Biochemist: The site is a helical surface where leucines and isoleucines lie among charged side chains, so a binder must cover the greasy parts without stranding a charge. The target is a HepT family RNase toxin from a clostridial type VII toxin-antitoxin system, and the binder is a 66-residue minibinder.

Target: MLKGAAERYLQLCIETCINIGSRIISLEQFTKNISVPETYADVFEILKDIGLIDEEFSKNLKNMAKFRNKLVHMYWELDDTIVYDIIKNNLGDVEEFMRISAEYIKNNSHM

Starting binder: MSEERRALVRDWMKAFLESQKPRFREQGRTREQVVRITVEVFEDLDEDELAEVIRLAEEAVEEVFS

The two are predicted to dock like this:
């Protein structure tokens, strides 16, 4: 029950990152030749390509999205402490992404 | 600010608030406190733009927490 609520919250946060990233990509497409993302991983890869996030952070965000998909199948098999540590680390990445995206939006007055 | 930028700021604020809503509820934050937290990253904008951002945050908080 508690582990399931934390999982749903992480899912919401990941979808939030995807929504904001996709909006940034959409606006950048007016002035740049940018591929249309088809997957969550595409969003983070394109954000790396346009310079919003670096390669290491892009990899972390892609792994976060992949882990959320796997957590649904695995959480009853993993120790609660391990699950919560993983979720805590992923929420840190969400928090950092929100900060980076806000700075980008603030500093790109031409958007 | 441009309409496109305003729309993106609005979407960012709603996304931020949705992601933080359980945490703010657990902390017992008032709507006024949530507005201040939401605009914190934008505080170094000039006076006119900051006023616009504050209004957007007030609207987003009302929408998300209604």
């Amino acid at each position: 029950m508690l582990k399931g609520a934390a999982e749903r919250y992480l899912q919401l946060c990941i979808e939030t990152c995807i929504n904001i990233g996709s909006r940034i990509i959409s606006l950048e497409q007016f002035t740049k030749n940018i591929s249309v993302p088809e997957t969550y991983a595409d969003v983070f890869e394109i954000l790396k390509d346009i310079g919003l996030i670096d390669e290491e952070f892009s990899k972390n965000l892609k792994n976060m999205a992949k882990f959320r998909n796997k957590l649904v199948h695995m959480y009853w098999e993993l120790d609660d402490t391990i699950v919560y540590d993983i979720i805590k680390n992923n929420l840190g990445d969400v928090e950092e992404f929100m900060r980076i995206s806000a700075e980008y939006i603030k500093n790109n007055s031409h958007m | 600010m441009s309409e496109e930028r305003r729309a993106l700021v609005r979407d960012w604020m709603k996304a931020f608030l949705e992601s933080q809503k359980p945490r703010f509820r657990e902390q017992g934050r008032t709507r006024e406190q949530v507005v201040r937290i939401t605009v914190e990253v934008f505080e170094d904008l000039d006076e006119d733009e900051l006023a616009e951002v504050i209004r957007l945050a007030e609207e987003a908080v009302e929408e998300v927490f209604s």

Structural biologist: Every structure and change in binding here is computed, not measured.

Biochemist: What impact do the binder mutations L8I, D11A and A15K have?

Structural biologist: Predicted binding decreases from the starting baseline, and no reliable pose emerges. In the binder's first helix, Leu8 lay against target Ile24, Leu27 and Ile105, Asp11 paired with target Arg23, and Ala15 met target Thr16 and Ile20. Losing the salt bridge or crowding in a lysine could each hurt.

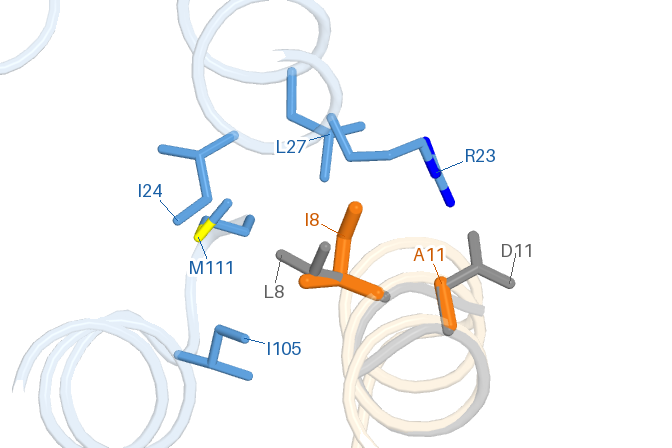
L8I and D11A overlaid on the baseline pose near target Arg23 and Ile24, with old side chains gray, new ones orange and target residues blue. These views use one predicted model apiece and draw its polar contacts as dashes; the text counts only contacts that most of the models share.

Biochemist: Where does E4Y stand?

Structural biologist: About level in the predictions, so the baseline stays. Glutamate and tyrosine both rest on target Leu27, and the ring finds no new partner.

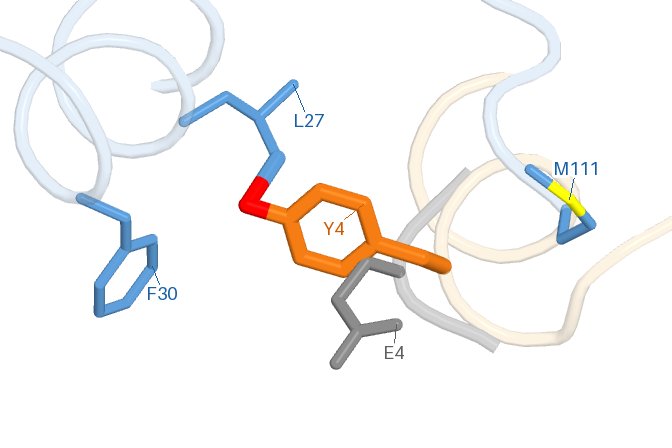
E4Y with target Leu27, Phe30 and Met111.

Biochemist: Claim: L8F with V41I and L45V binds better. Agree?

Structural biologist: Disagree; it is predicted to bind worse, with no dependable placement. Binder loop residues Val41 and Leu45 contacted target Lys106. Altered branching there, or a bulky ring at position 8, may spoil the fit.

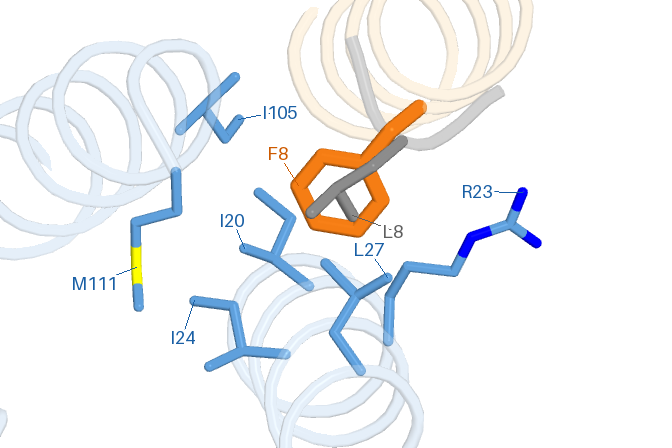
L8F with target Ile20, Arg23, Ile24 and Leu27.

Biochemist: Describe how the candidate with E4D, R5P and F42Y binds.

Structural biologist: More weakly than the baseline, as modelled, and its pose is uncertain. Binder Arg5 hydrogen-bonded to the backbone of target Ile105 and Lys106. Proline cannot do that and strains helices, though the other mutations may contribute.

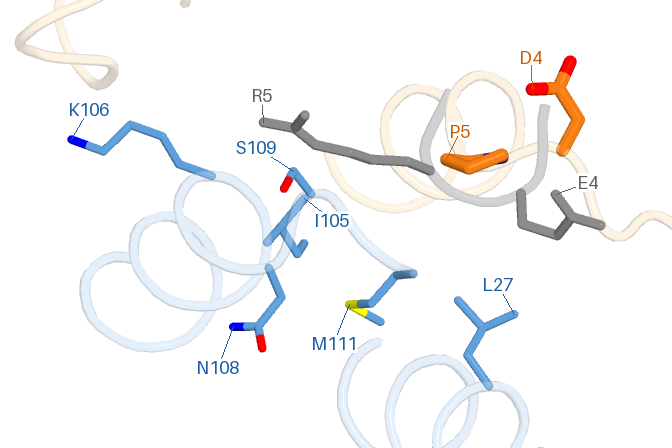
R5P and E4D overlaid on the baseline pose near target Leu27, Ile105 and Lys106.

Biochemist: Better or worse after W12K, E18H and P22K?

Structural biologist: Worse, the prediction says, without a settled pose. Binder Trp12 covered target Ile20, Met98, Ala102 and Ile105, with hydrogen bonds to Ser101 and the Met98 backbone. A charge in that greasy patch is my main suspect.

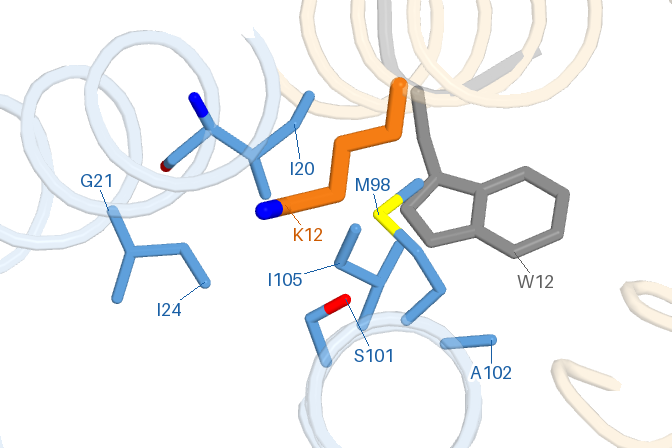
W12K overlaid on the baseline pose near target Ile20, Met98 and Ile105.

Biochemist: Would F42L be expected to raise or lower binding?

Structural biologist: Raise it, most likely, and it becomes the baseline. In the binder's loop, phenylalanine leaned on target Lys106; leucine instead meets target Ala102 and Ile105, which plausibly suit a compact aliphatic group. Binder Leu8 also reaches target Tyr104, although binder Asp44 loses its salt bridge to Lys106.

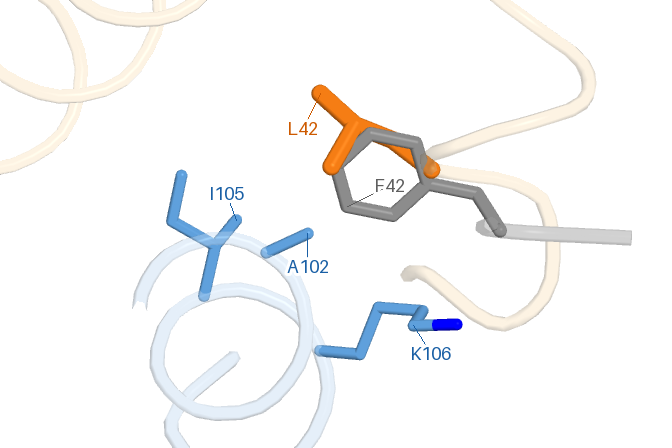
F42L with target Ala102, Ile105 and Lys106.

Biochemist: What is the impact of A7L, L8F and E18Q?

Structural biologist: Predicted binding falls sharply, leaving no trustworthy pose. Binder Ala7 and Leu8 both touched target Arg23, so enlarging them together may overfill that space.

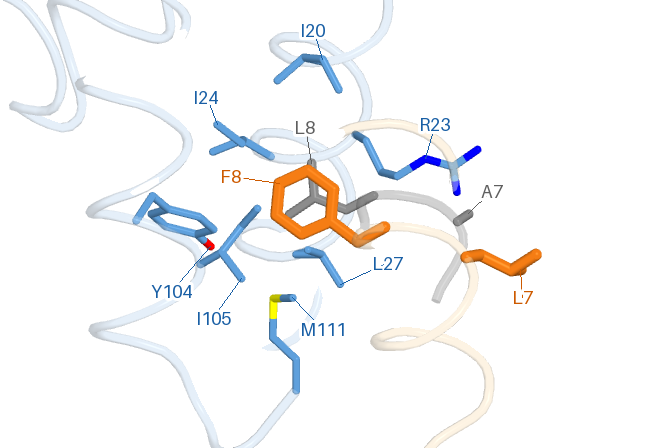
L8F and A7L with target Arg23, Ile24 and Tyr104.

Biochemist: Where do R5L, D11Y and W12I leave us?

Structural biologist: Roughly level by prediction, but in a different pose, and the baseline stays. The binder's Arg5 hydrogen bonds and Asp11 salt bridge vanish. Its Leu5 meets target Leu2 and Lys3, while Tyr11 and Ile12 settle on target Ile87 and Leu91. These substitutions therefore say little about the original site.

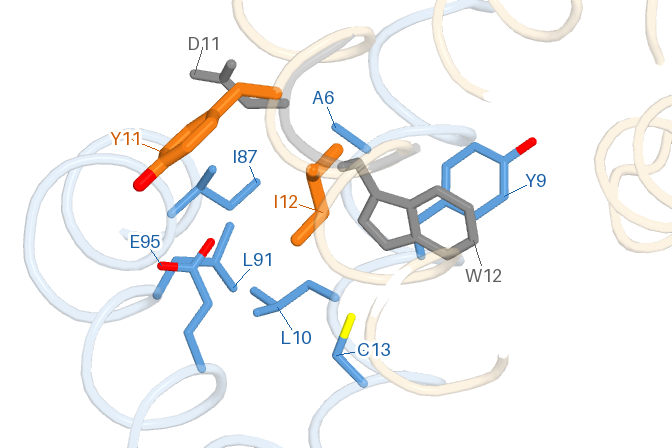
W12I and D11Y near target Tyr9, Ile87 and Leu91, with the old binder overlaid on the new pose.

Biochemist: Claim: A15Q improves binding. Agree?

Structural biologist: Disagree; it is predicted to bind far worse, with no credible docking. Binder Ala15 sat against target Thr16 and Met98, probably leaving too little room for a long polar side chain. That would fit the earlier lysine too.

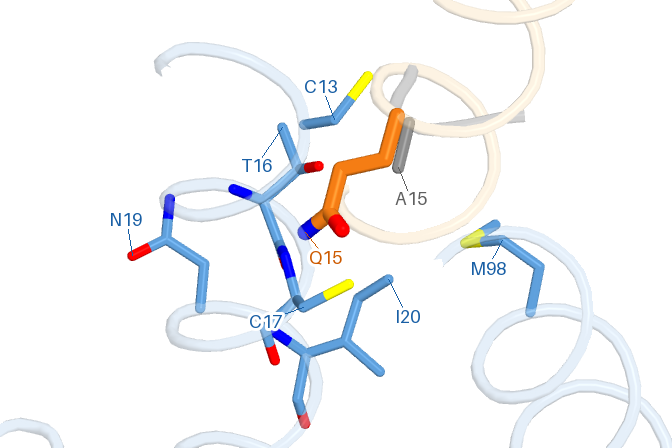
A15Q overlaid on the baseline pose near target Thr16, Ile20 and Met98.

Biochemist: How does the candidate with D11N, E18L and L45I bind?

Structural biologist: Much more weakly in the model, which cannot place it reliably. Asparagine lacks the charge that paired binder Asp11 with target Arg23. But binder Glu18 touched target Leu12, and binder Leu45 touched target Ile105 and Lys106, so the cause is unresolved.

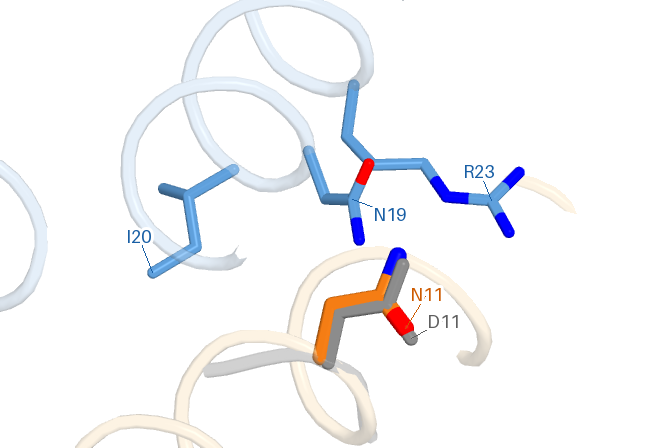
D11N overlaid on the baseline pose near target Asn19, Ile20 and Arg23.

Biochemist: Better or worse with R5N, L42E and L45G?

Structural biologist: Far worse, by prediction, and the pose is unresolved. All three original residues contacted target Ile105. Asparagine shortens the reach, glutamate brings charge to a nonpolar spot, and glycine removes a side chain, probably leaving that patch poorly covered.

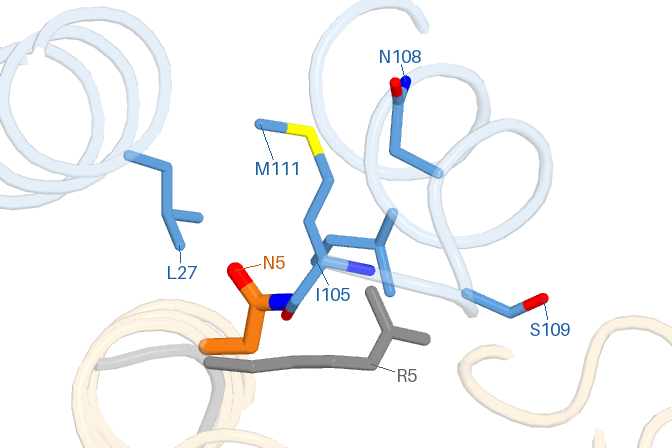
R5N overlaid on the baseline pose near target Ile105, Asn108 and Ser109.

Biochemist: Should L8F, D11N and E18Q raise or lower binding?

Structural biologist: Lower it greatly, most likely; no convincing pose appears. Added bulk and lost charge coincide beside target Arg23. Every candidate with L8F has fared worse, though none tests it alone.

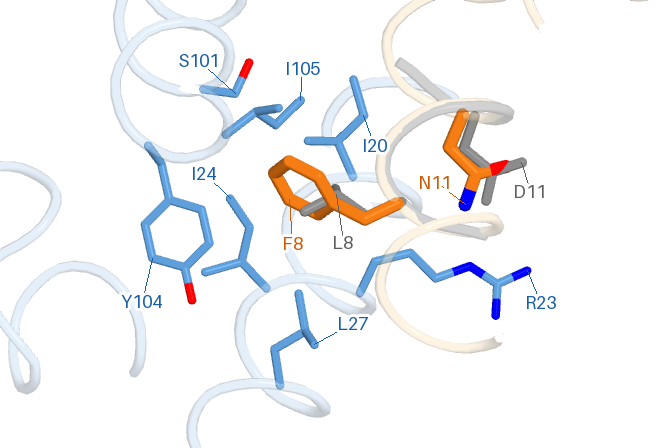
L8F and D11N overlaid on the baseline pose near target Arg23, Ile24 and Tyr104.

Biochemist: What impact does L42M have?

Structural biologist: Predicted binding decreases. Methionine keeps target Ile105 but loses target Ala102, despite binder contacts gained elsewhere. Leucine's branched shape seems to fit better than either this flexible chain or the original ring.

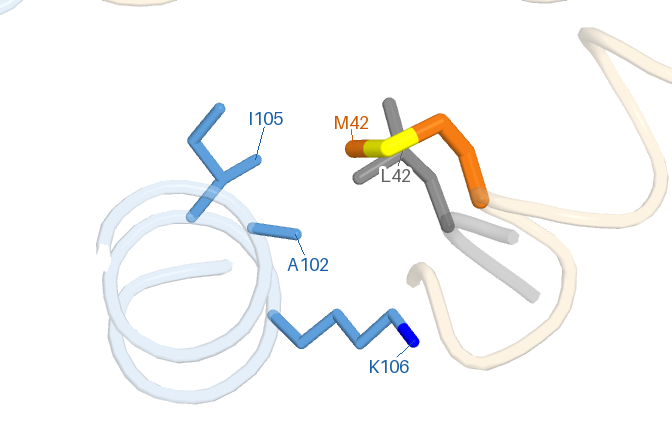
L42M with target Ala102, Ile105 and Lys106.

Biochemist: Where does the candidate with A15G, E18Y and P22L stand?

Structural biologist: Far ahead in predicted binding, making it the baseline. Binder Gly15 only grazes target Thr16 and Met98. Binder Tyr18 keeps target Leu12, adds Thr16, and hydrogen-bonds through its backbone to target Tyr9, which binder Leu22 contacts where proline had no steady partner. Binder Gln20 gains a hydrogen bond to target Glu95. Broader nonpolar coverage may explain the gain, but no mutation is isolated.

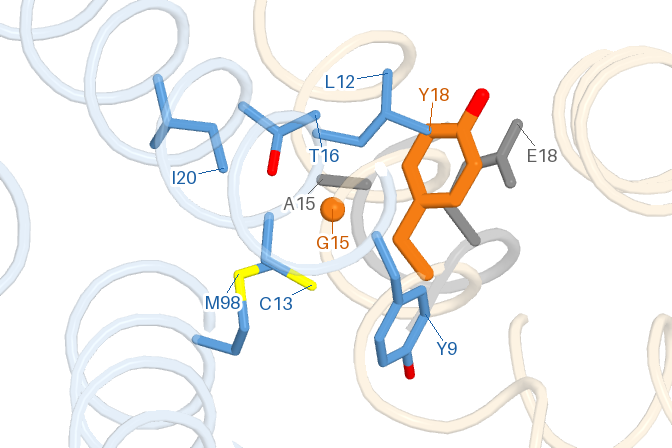
E18Y and A15G with target Tyr9, Leu12, Thr16 and Met98.

Biochemist: Claim: D44E makes a better binder. Agree?

Structural biologist: Disagree; it is predicted to be far worse. Neither loop residue holds a steady target contact, so local contacts don't explain it. Farther away, the hydrogen bonds from binder Tyr18 and Gln20 disappear, suggesting an indirect shift.

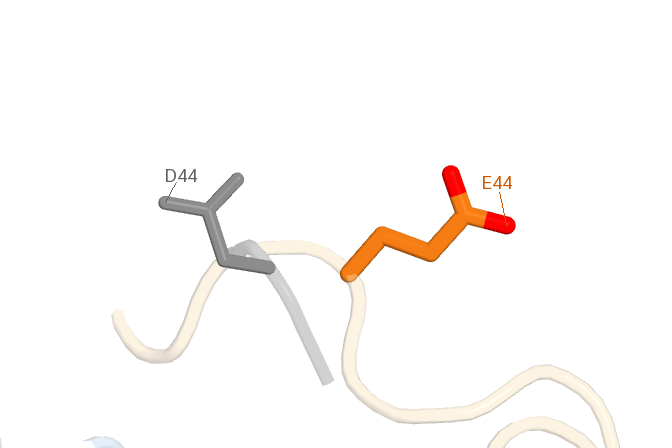
D44E, with the old binder overlaid on the new pose and no target residue close enough to draw.

Biochemist: Describe binding with F16M, Q20M and V41P.

Structural biologist: Tighter than the baseline, as computed, so these are kept. Binder Met16 rests on target Met98, which phenylalanine only brushed, and binder Pro41 makes a backbone hydrogen bond to target Lys106, perhaps steadying the loop. Binder Met20 gives up the bond to target Glu95, and binder Trp12 and Tyr18 lose theirs to target Ser101 and Tyr9. Better packing may outweigh those losses, though the credit cannot be divided.

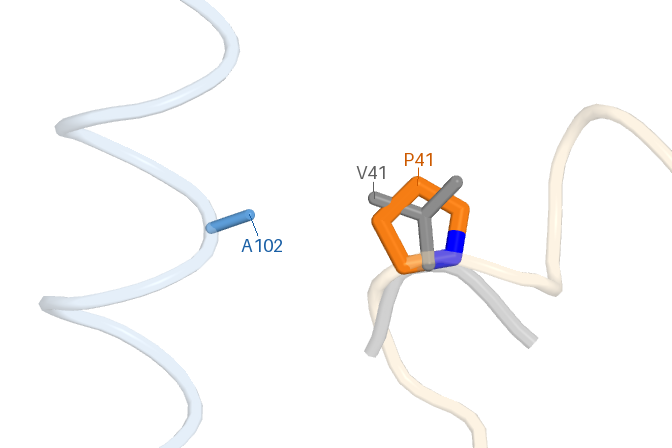
V41P with target Ala102.

Biochemist: Which design is best overall?

Structural biologist: That last one, carrying A15G, F16M, E18Y, Q20M, P22L, V41P and F42L. It is predicted to bind far better than the start, with a confidently modelled interface.

Final binder: MSEERRALVRDWMKGMLYSMKLRFREQGRTREQVVRITVEPLEDLDEDELAEVIRLAEEAVEEVFS

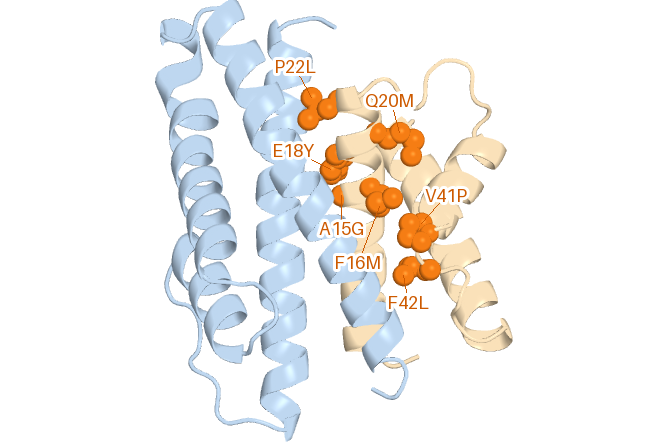
The final complex, with the target pale blue, the binder pale orange and side chains differing from the start as orange spheres.

Biochemist: So what does this target want?

Structural biologist: The predictions favor a nonpolar core: binder Leu8, Trp12 and Met16 over the patch formed by target Ile20, Ile24, Met98 and Ile105, with binder Leu42 against target Ala102 and Ile105. Aromatic and aliphatic groups at binder positions 18 and 22 extend coverage around target Tyr9. At the edges, binder Arg5 bonds to the target backbone, binder Asp11 pairs with target Arg23, and the binder's own Arg23 pairs with target Glu95.

They favor keeping binder position 15 tiny and position 44 as aspartate, and avoiding methionine or phenylalanine at 42. More tentatively, since these came only in combinations, they disfavor a ring at 8, proline at 5, and charges at 12 or 42.